# Binder Side Chains at the Surface of a Cupin Protein

The target is a cupin superfamily protein from Gammaproteobacteria.

Target sequence: MDKILVEHHASPAKLEVIGVYDWPIWTRDVSTFPWHYEKREVCYFLEGEAIVTPDGGEPVTLGRGDFVTFPAGLSCTWDIRAPVRKHYDLG

Starting binder sequence: SVEERMNRLSWKEFFEEMEGLYRELKRKGELEEAERVRRDAKELKRVQKKLKKSLLKSSYMSDEDRRLLRKLQAIKKRLIRAYKEYVIEKAQ

Here is the predicted structure of the unmutated complex.
């Protein structure tokens, strides 16, 4: 029951209350790689485009303005189509 | 502007500025205003932490979340006003 949750166009008020812009930055150039989430990760995309495909699941397209939650235990493949820049927090 | 600068601070930085304001008001003998700042900063911190936890668990805001947001915004506005008034008097 571990799905990637996407909120497109998360409200500025939510982002400010949470303090998203104070979180560390992750960047990655165009590439494809496997990934495993030991812990839940919440992130907010500033730039880029990526397709993330859970093992055995449906691909999800992510980009600028997306507020995204990756569940703990998720194994997936990242396909970065345009260089990604995002804030992130591990739970 | 003072408001713009204060609104760009991280929560940590904002509360550090409020602690500074509290200490300065006490030093100047403005004890009632100092106590108001201390109480408002404490309540703001409590509300921000509670609302943050709720917003991280859900993709939308409940009625409770909207109430807390309004409270957070009102307290923050009061504290920024107090800070702005202090800065103006100091620059005279």
């Amino acid at each position: 029951m571990d799905k990637i949750l996407v909120e497109h166009h998360a409200s500025p008020a939510k982002l400010e209350v949470i303090g998203v812009y104070d979180w560390p930055i992750w960047t990655r150039d165009v590439s494809t790689f496997p990934w495993h989430y030991e812990k839940r990760e919440v992130c907010y995309f500033l730039e880029g485009e990526a397709i993330v495909t859970p093992d055995g699941g449906e691909p999800v397209t992510l980009g600028r303005g997306d507020f995204v939650t990756f569940p703990a235990g998720l194994s997936c493949t990242w396909d970065i189509r345009a260089p990604v820049r995002k804030h992130y927090d591990l739970g | 502007s003072v408001e713009e600068r204060m609104n760009r601070l991280s929560w940590k930085e904002f509360f550090e500025e409020m602690e500074g304001l509290y200490r300065e008001l006490k030093r100047k003998g403005e004890l009632e205003e100092a106590e108001r700042v201390r109480r408002d900063a404490k309540e703001l911190k409590r509300v921000q932490k509670k609302l943050k936890k709720s917003l991280l668990k859900s993709s939308y805001m409940s009625d409770e979340d909207r109430r807390l947001l309004r409270k957070l915004q009102a307290i923050k506005k009061r504290l920024i006003r107090a800070y702005k008034e202090y800065v103006i008097e100091k620059a005279q």

All structures and binding outcomes here are computed predictions, untested by experiment.

## Design 1

The starting binder, which is the first working design, changes serine 10 to threonine, glutamine 48 to arginine and leucine 56 to phenylalanine. The predicted outcome is a large loss of binding.

Phe56 keeps leucine's contacts with target Ile18 and Val42 and reaches Trp23 and Phe67, but its backbone no longer hydrogen-bonds to target Arg40. Binder Trp11 also trades a hydrogen bond to target Val17 for one to Asp22. The bulky ring may shift how the binder sits.

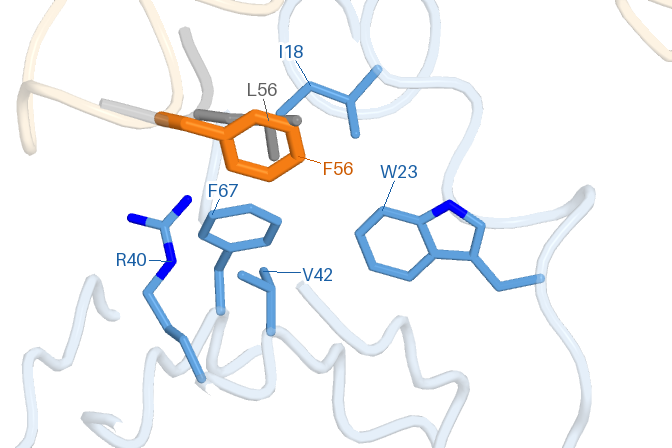
Leucine 56 to phenylalanine, with the old side chain gray, the new one orange, and target Ile18, Trp23, Arg40, Val42 and Phe67 blue. Dashes in these pictures mark polar contacts in a single prediction; the text follows the consensus of the predictions, so the two can differ.

## Design 2

Should serine 10 change to alanine, tryptophan 11 to phenylalanine and leucine 69 to glutamate, the target is expected to be held far more weakly.

No reliable bound structure emerges. Phenylalanine lacks the ring NH with which Trp11 can bond to the backbone of target Glu16 and Val17, and Glu69 would bring charge near target Ala13 and Val17. Either could contribute.

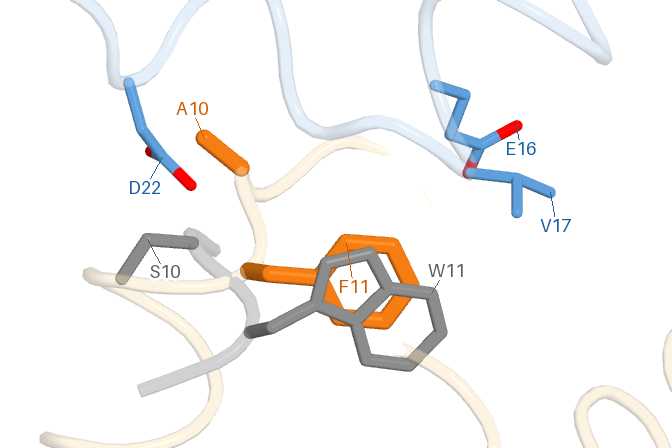
Tryptophan 11 to phenylalanine and serine 10 to alanine, beside target Glu16, Val17 and Asp22.

## Design 3

With leucine 55 changed to valine and leucine 72 to alanine, the binder is predicted to fall far short of the working design.

Both leucines lie against target Val17, and Leu55 also meets Lys14 and Ile18. The new binder cannot be placed with confidence, but shorter side chains probably leave this patch poorly covered.

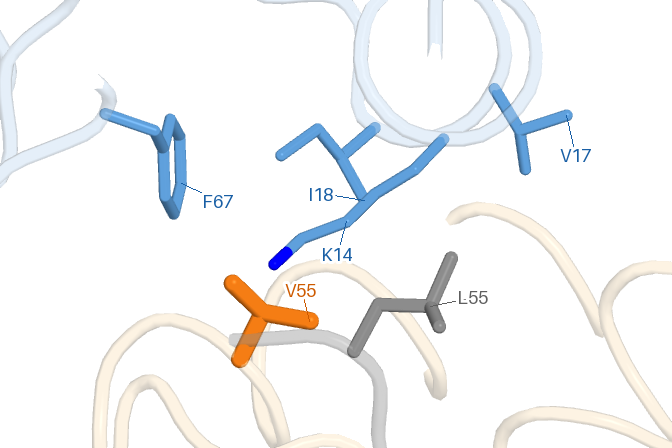
Leucine 55 to valine, beside target Lys14, Val17 and Ile18.

## Design 4

Changing leucine 51 to methionine and leucines 55 and 69 to phenylalanine gives a large computed loss.

Met51 still touches target Val17, Phe55 adds a backbone hydrogen bond to target Lys14, and Phe69 rests on target Ala13 and Val17, which leucine only grazes. These contacts do not explain the loss.

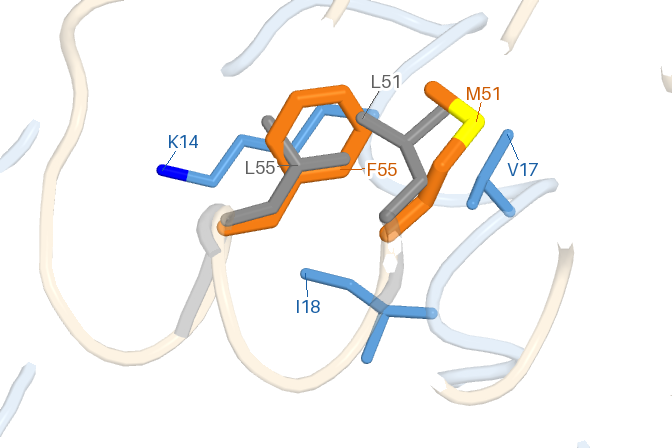
Leucine 55 to phenylalanine and leucine 51 to methionine, beside target Lys14, Val17 and Ile18.

## Design 5

If lysine 52 changes to tyrosine, leucine 56 to valine and leucine 72 to tyrosine, the modeled grip is much weaker.

Tyr52 and Tyr72 gain hydrogen bonds to target Asp89 and Glu16, respectively. However, Val56 leaves target Ile18, and its backbone bond moves from Arg40 to Thr69. Binder Trp11 loses its bonds to the target backbone, and Leu55 leaves target Val17. The new polar contacts seem a poor exchange for the original fit.

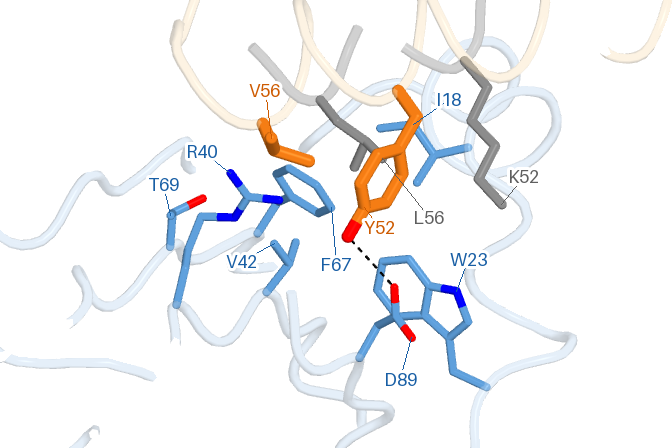
Leucine 56 to valine and lysine 52 to tyrosine, among target Ile18, Arg40, Thr69 and Asp89.

## Design 6

With glutamine 48 changed to arginine and leucine 55 to methionine, the binder is predicted to outbind the working design. Both changes are carried forward.

Gln48 hydrogen-bonds to the backbone of target Val17, and Arg48 extends this to Ile18. Its long, donor-rich side chain suits the carbonyls typically exposed at a helix end. Flexible Met55 preserves the packing on target Lys14, Val17 and Ile18 and adds a backbone bond to Lys14. Neither change can be credited alone.

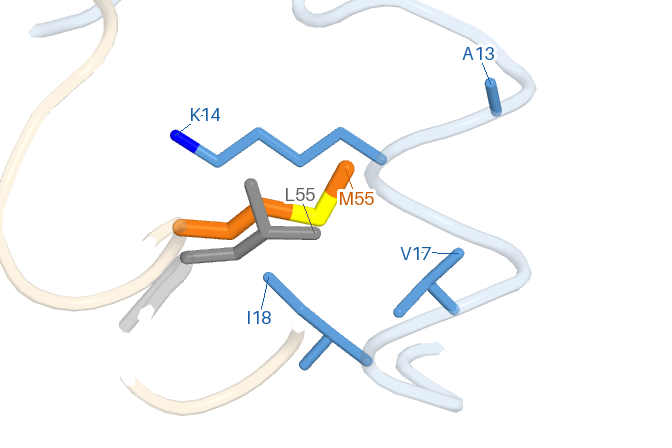
Leucine 55 to methionine, beside target Ala13, Lys14, Val17 and Ile18.

## Design 7

For serine 10 to asparagine and lysine 52 to valine, the predicted outcome against the new working design is a loss.

Asn10 stays against target Asp22, while Val52 keeps target Ile18 and adds Val17. The contacts offer no clear cause, though valine, branched close to the backbone, suits a helix less well than lysine.

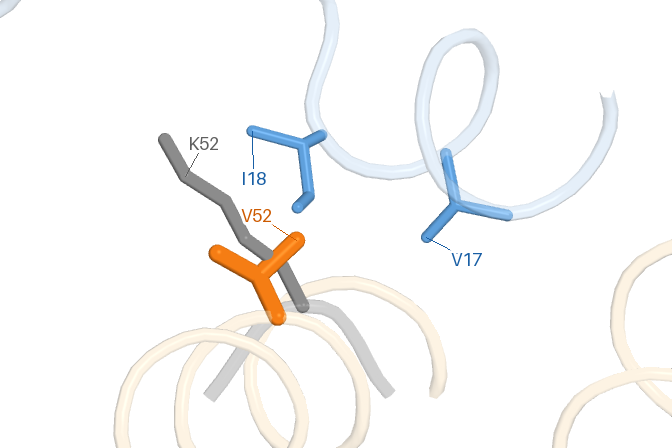
Lysine 52 to valine, beside target Val17 and Ile18.

## Design 8

Should methionine 55 change to valine and leucine 69 to tryptophan, the expected hold on the target is far weaker.

Trp69 spreads from target Ala13 onto Glu16 and Val17, but binder residues 55 and 72 both lose Val17, and binder Ser59 leaves target Glu7. Added bulk nearby apparently cannot make up for shorter reach at position 55.

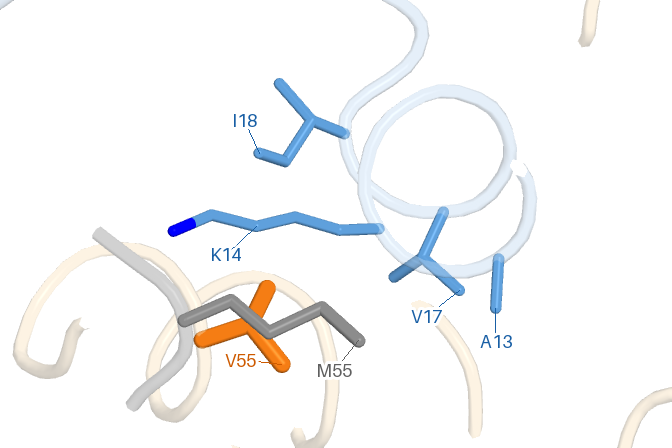
Methionine 55 to valine, beside target Ala13, Lys14, Val17 and Ile18.

## Design 9

With leucine 51 changed to isoleucine and methionine 55 to glutamate, the binder greatly underperforms the working design in the prediction.

Its placement is uncertain. Both original residues cover target Val17, and burying glutamate's charge against that nonpolar side chain would probably be costly.

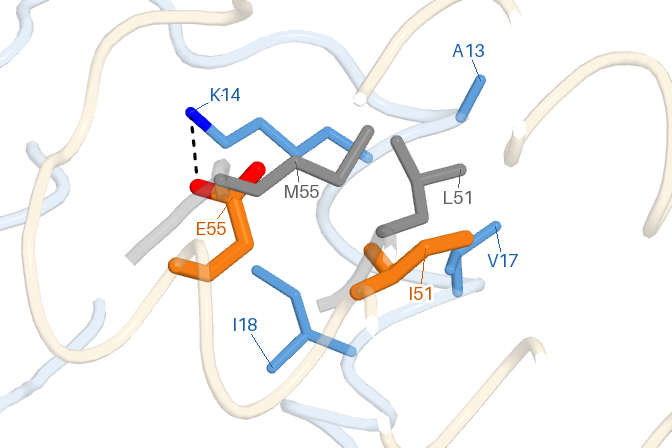
Methionine 55 to glutamate and leucine 51 to isoleucine, beside target Lys14, Val17 and Ile18.

## Design 10

The computed result of changing leucine 51 to methionine and serine 58 to glutamate is a large loss.

Met51 retains target Val17, and the Glu58 backbone bonds to target Lys14, which serine only brushes. Binder Ser59 loses target Glu7, hinting at a rearranged loop, but this hardly accounts for the size of the effect.

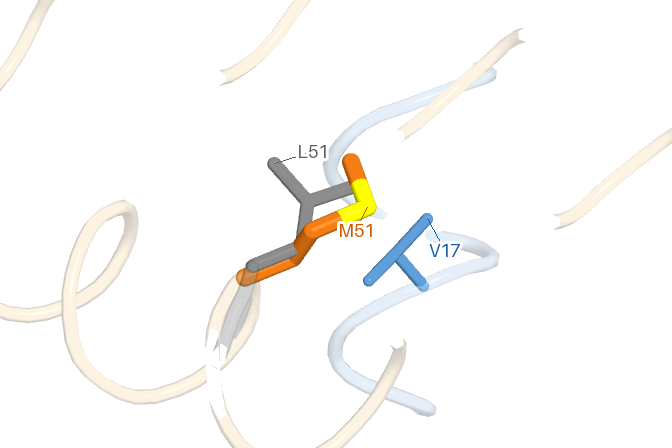
Leucine 51 to methionine, beside target Val17.

## Design 11

If serine 10 changes to histidine, methionine 55 to isoleucine and serine 58 to proline, binding is predicted to be much weaker.

There is no dependable complex to inspect. Isoleucine branches early, like valine, and may fit poorly where methionine meets target Lys14, Val17 and Ile18. Proline could also constrain the loop that follows.

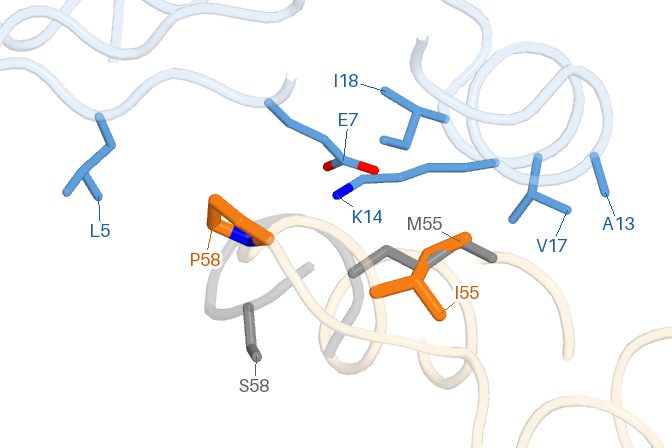
Methionine 55 to isoleucine and serine 58 to proline, near target Glu7, Lys14, Val17 and Ile18.

## Design 12

With serine 59 changed to proline, methionine 61 to tryptophan and leucine 72 to phenylalanine, the binder roughly matches the working design in predicted binding. The changes are not kept.

Pro59 touches target Glu7 as serine does. Trp61 reaches target Lys14, whereas Met61 has no consistent partner, and Phe72 extends from target Val17 to Glu16. The backbone of binder Trp11 also bonds to target Asp22. The wider interface brings no evident net benefit.

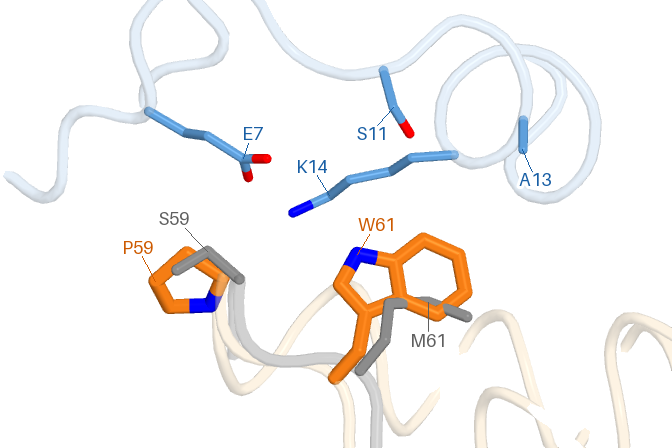
Serine 59 to proline and methionine 61 to tryptophan, near target Glu7, Ser11, Ala13 and Lys14.

## Design 13

For tryptophan 11 to glutamate and methionine 55 to phenylalanine, the modeled outcome is a large loss.

Glutamate's charged side chain cannot donate Trp11's hydrogen bonds to the backbone of target Glu16 and Val17, and it only skims Asp22. Phe55 keeps its packing but loses the backbone bond to target Lys14. Binder Arg48 shifts a bond from target Ile18 to Glu16, and Leu72 leaves target Val17, suggesting a broadly disturbed fit.

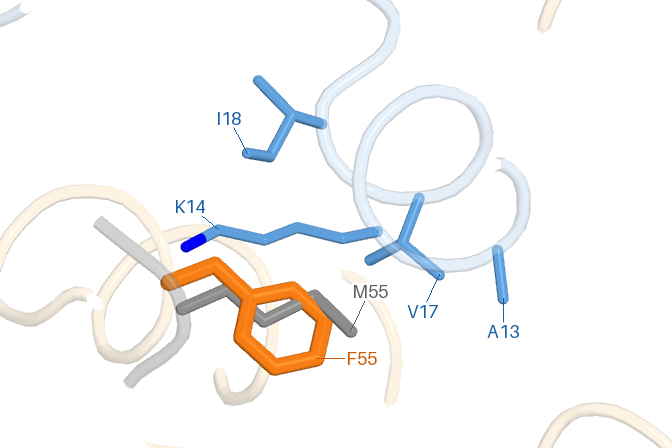
Methionine 55 to phenylalanine, beside target Ala13, Lys14, Val17 and Ile18.

## Design 14

Should methionine 55 change to leucine, methionine 61 to tryptophan and leucine 72 to phenylalanine, the target is predicted to be held more tightly. This becomes the working design.

Leu55 keeps methionine's contacts. Trp61 again covers target Lys14, and Phe72 covers target Glu16 and Val17, plausibly laying their rings along the hydrocarbon stems of the charged residues. Binder Arg48 gains packing on Val17, and the Trp11 backbone bonds to target Asp22. Design 12 has the same rings without a gain, so the difference lies in restoring Leu55, keeping Ser59, or both.

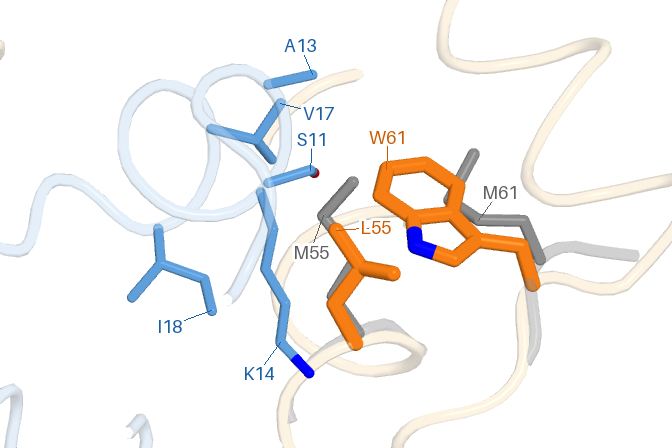
Methionine 55 to leucine and methionine 61 to tryptophan, near target Ala13, Lys14, Val17 and Ile18.

## Design 15

With leucines 51 and 56 changed to isoleucine and lysine 76 to arginine, the binder is expected to trail the working design by a wide margin.

Ile51 keeps target Val17, and Arg76 preserves the salt bridge to target Glu16. Ile56, however, loses target Ile18 and touches Arg40 without the backbone bond. Binder Leu55 lifts off target Val17 and Ile18, and Leu69 off Ala13. Merely moving a side-chain branch may unseat its neighbors.

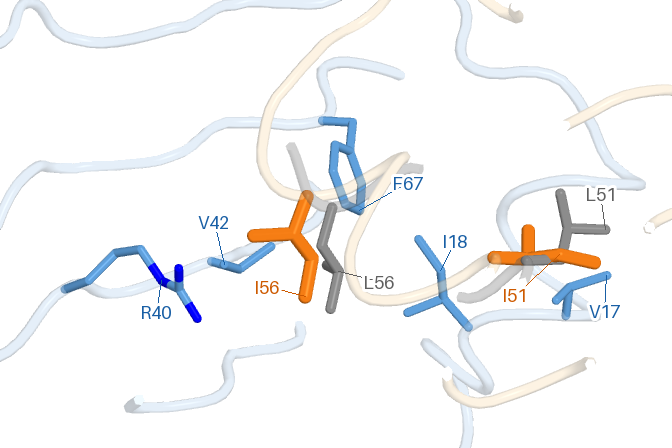
Leucines 56 and 51 to isoleucine, among target Val17, Ile18, Arg40 and Val42.

## Design 16

Changing lysine 52 to leucine, leucine 55 to valine and serine 59 to arginine brings a large predicted loss.

Leu52 gains target Val17, and Arg59 exchanges contact with target Glu7 for a bond to the Val6 backbone. Val55 loses Val17 and the bond to target Lys14, while binder Arg48 and Leu56 lose packing on target Val17 and Ile18, respectively. Valine again appears too short for position 55.

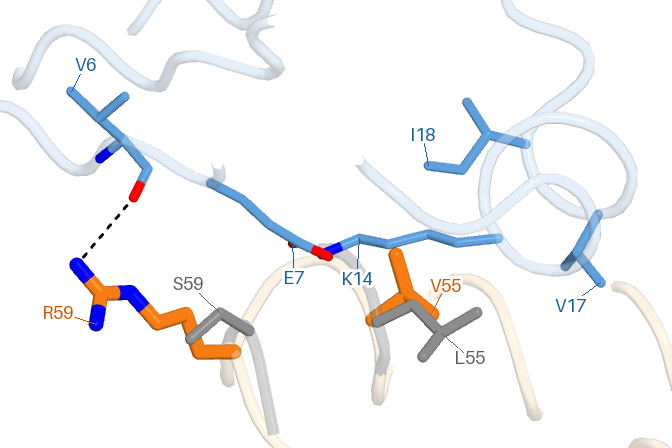
Leucine 55 to valine and serine 59 to arginine, near target Val6, Glu7, Lys14, Val17 and Ile18.

## Design 17

If tryptophan 11 changes to leucine and leucine 56 to phenylalanine, the computed hold is far weaker.

Leu11 makes only glancing contact and loses the bonds to target Glu16 and Asp22, although binder Ser10 and Lys12 now bond to Asp22. Phe56 trades target Val42 for Trp23 and gives up the Arg40 bond. Damage at either site could be responsible.

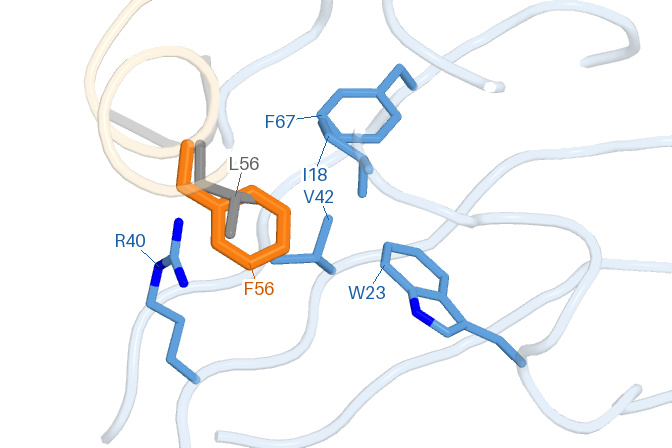
Leucine 56 to phenylalanine, among target Ile18, Trp23, Arg40 and Val42.

## Design 18

With leucine 56 changed to methionine, tryptophan 61 to glutamine and phenylalanine 72 to arginine, the binder is predicted to fall far below the working design.

No bound arrangement is well defined. Polar side chains replace the rings covering target Lys14, Glu16 and Val17, and methionine may not reproduce leucine's fit against target Ile18 and Val42.

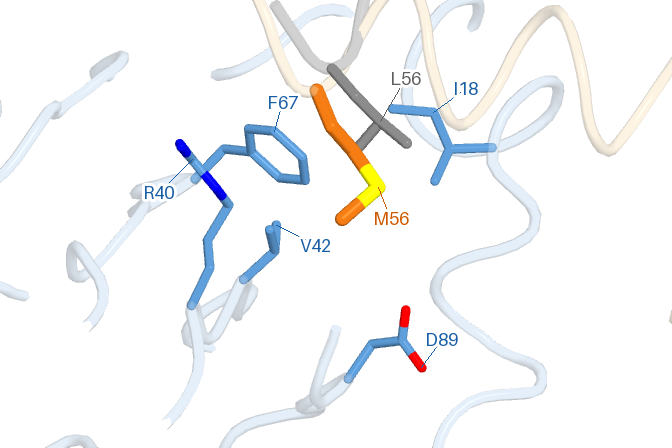
Leucine 56 to methionine, among target Ile18, Arg40, Val42 and Phe67.

## What the target favors

Design 14 is the best overall, with predicted binding far better than that of the starting binder. It differs by glutamine 48 to arginine, methionine 61 to tryptophan and leucine 72 to phenylalanine.

Final binder sequence: SVEERMNRLSWKEFFEEMEGLYRELKRKGELEEAERVRRDAKELKRVRKKLKKSLLKSSYWSDEDRRLLRKFQAIKKRLIRAYKEYVIEKAQ

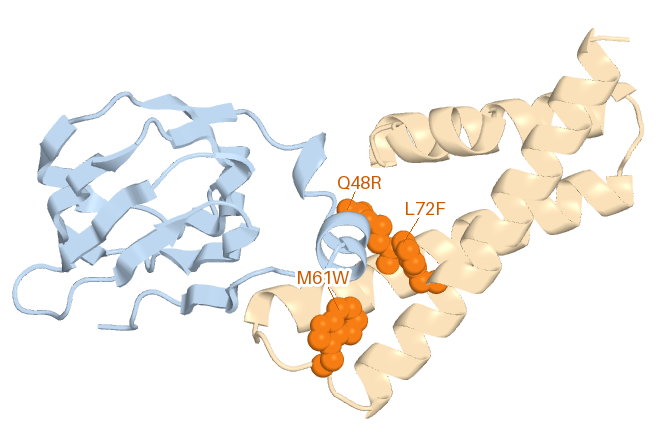
The final complex, with the target pale blue, the binder pale orange and side chains that differ from the start as orange spheres.

The predictions favor close nonpolar cover over target Val17 and Ile18, supplied by binder Leu51, Leu55, Leu56, Phe72 and the stem of Lys52. Position 55 accepts leucine or methionine. At position 56, only leucine is seen to combine packing on target Ile18 and Val42 with a backbone bond to Arg40.

Around this core, they favor hydrogen-bond donors facing the target backbone from Glu16 to Ile18, namely binder Trp11 and Arg48. At the edges, binder Trp61 lies on target Lys14, and Lys76 pairs with target Glu16.

Because the changes come in groups, individual blame is an inference. Still, the predictions disfavor every design that replaces binder Trp11, Leu51 or Leu56, or puts valine, isoleucine, phenylalanine or glutamate at position 55. They favor added contacts only where the central fit is preserved.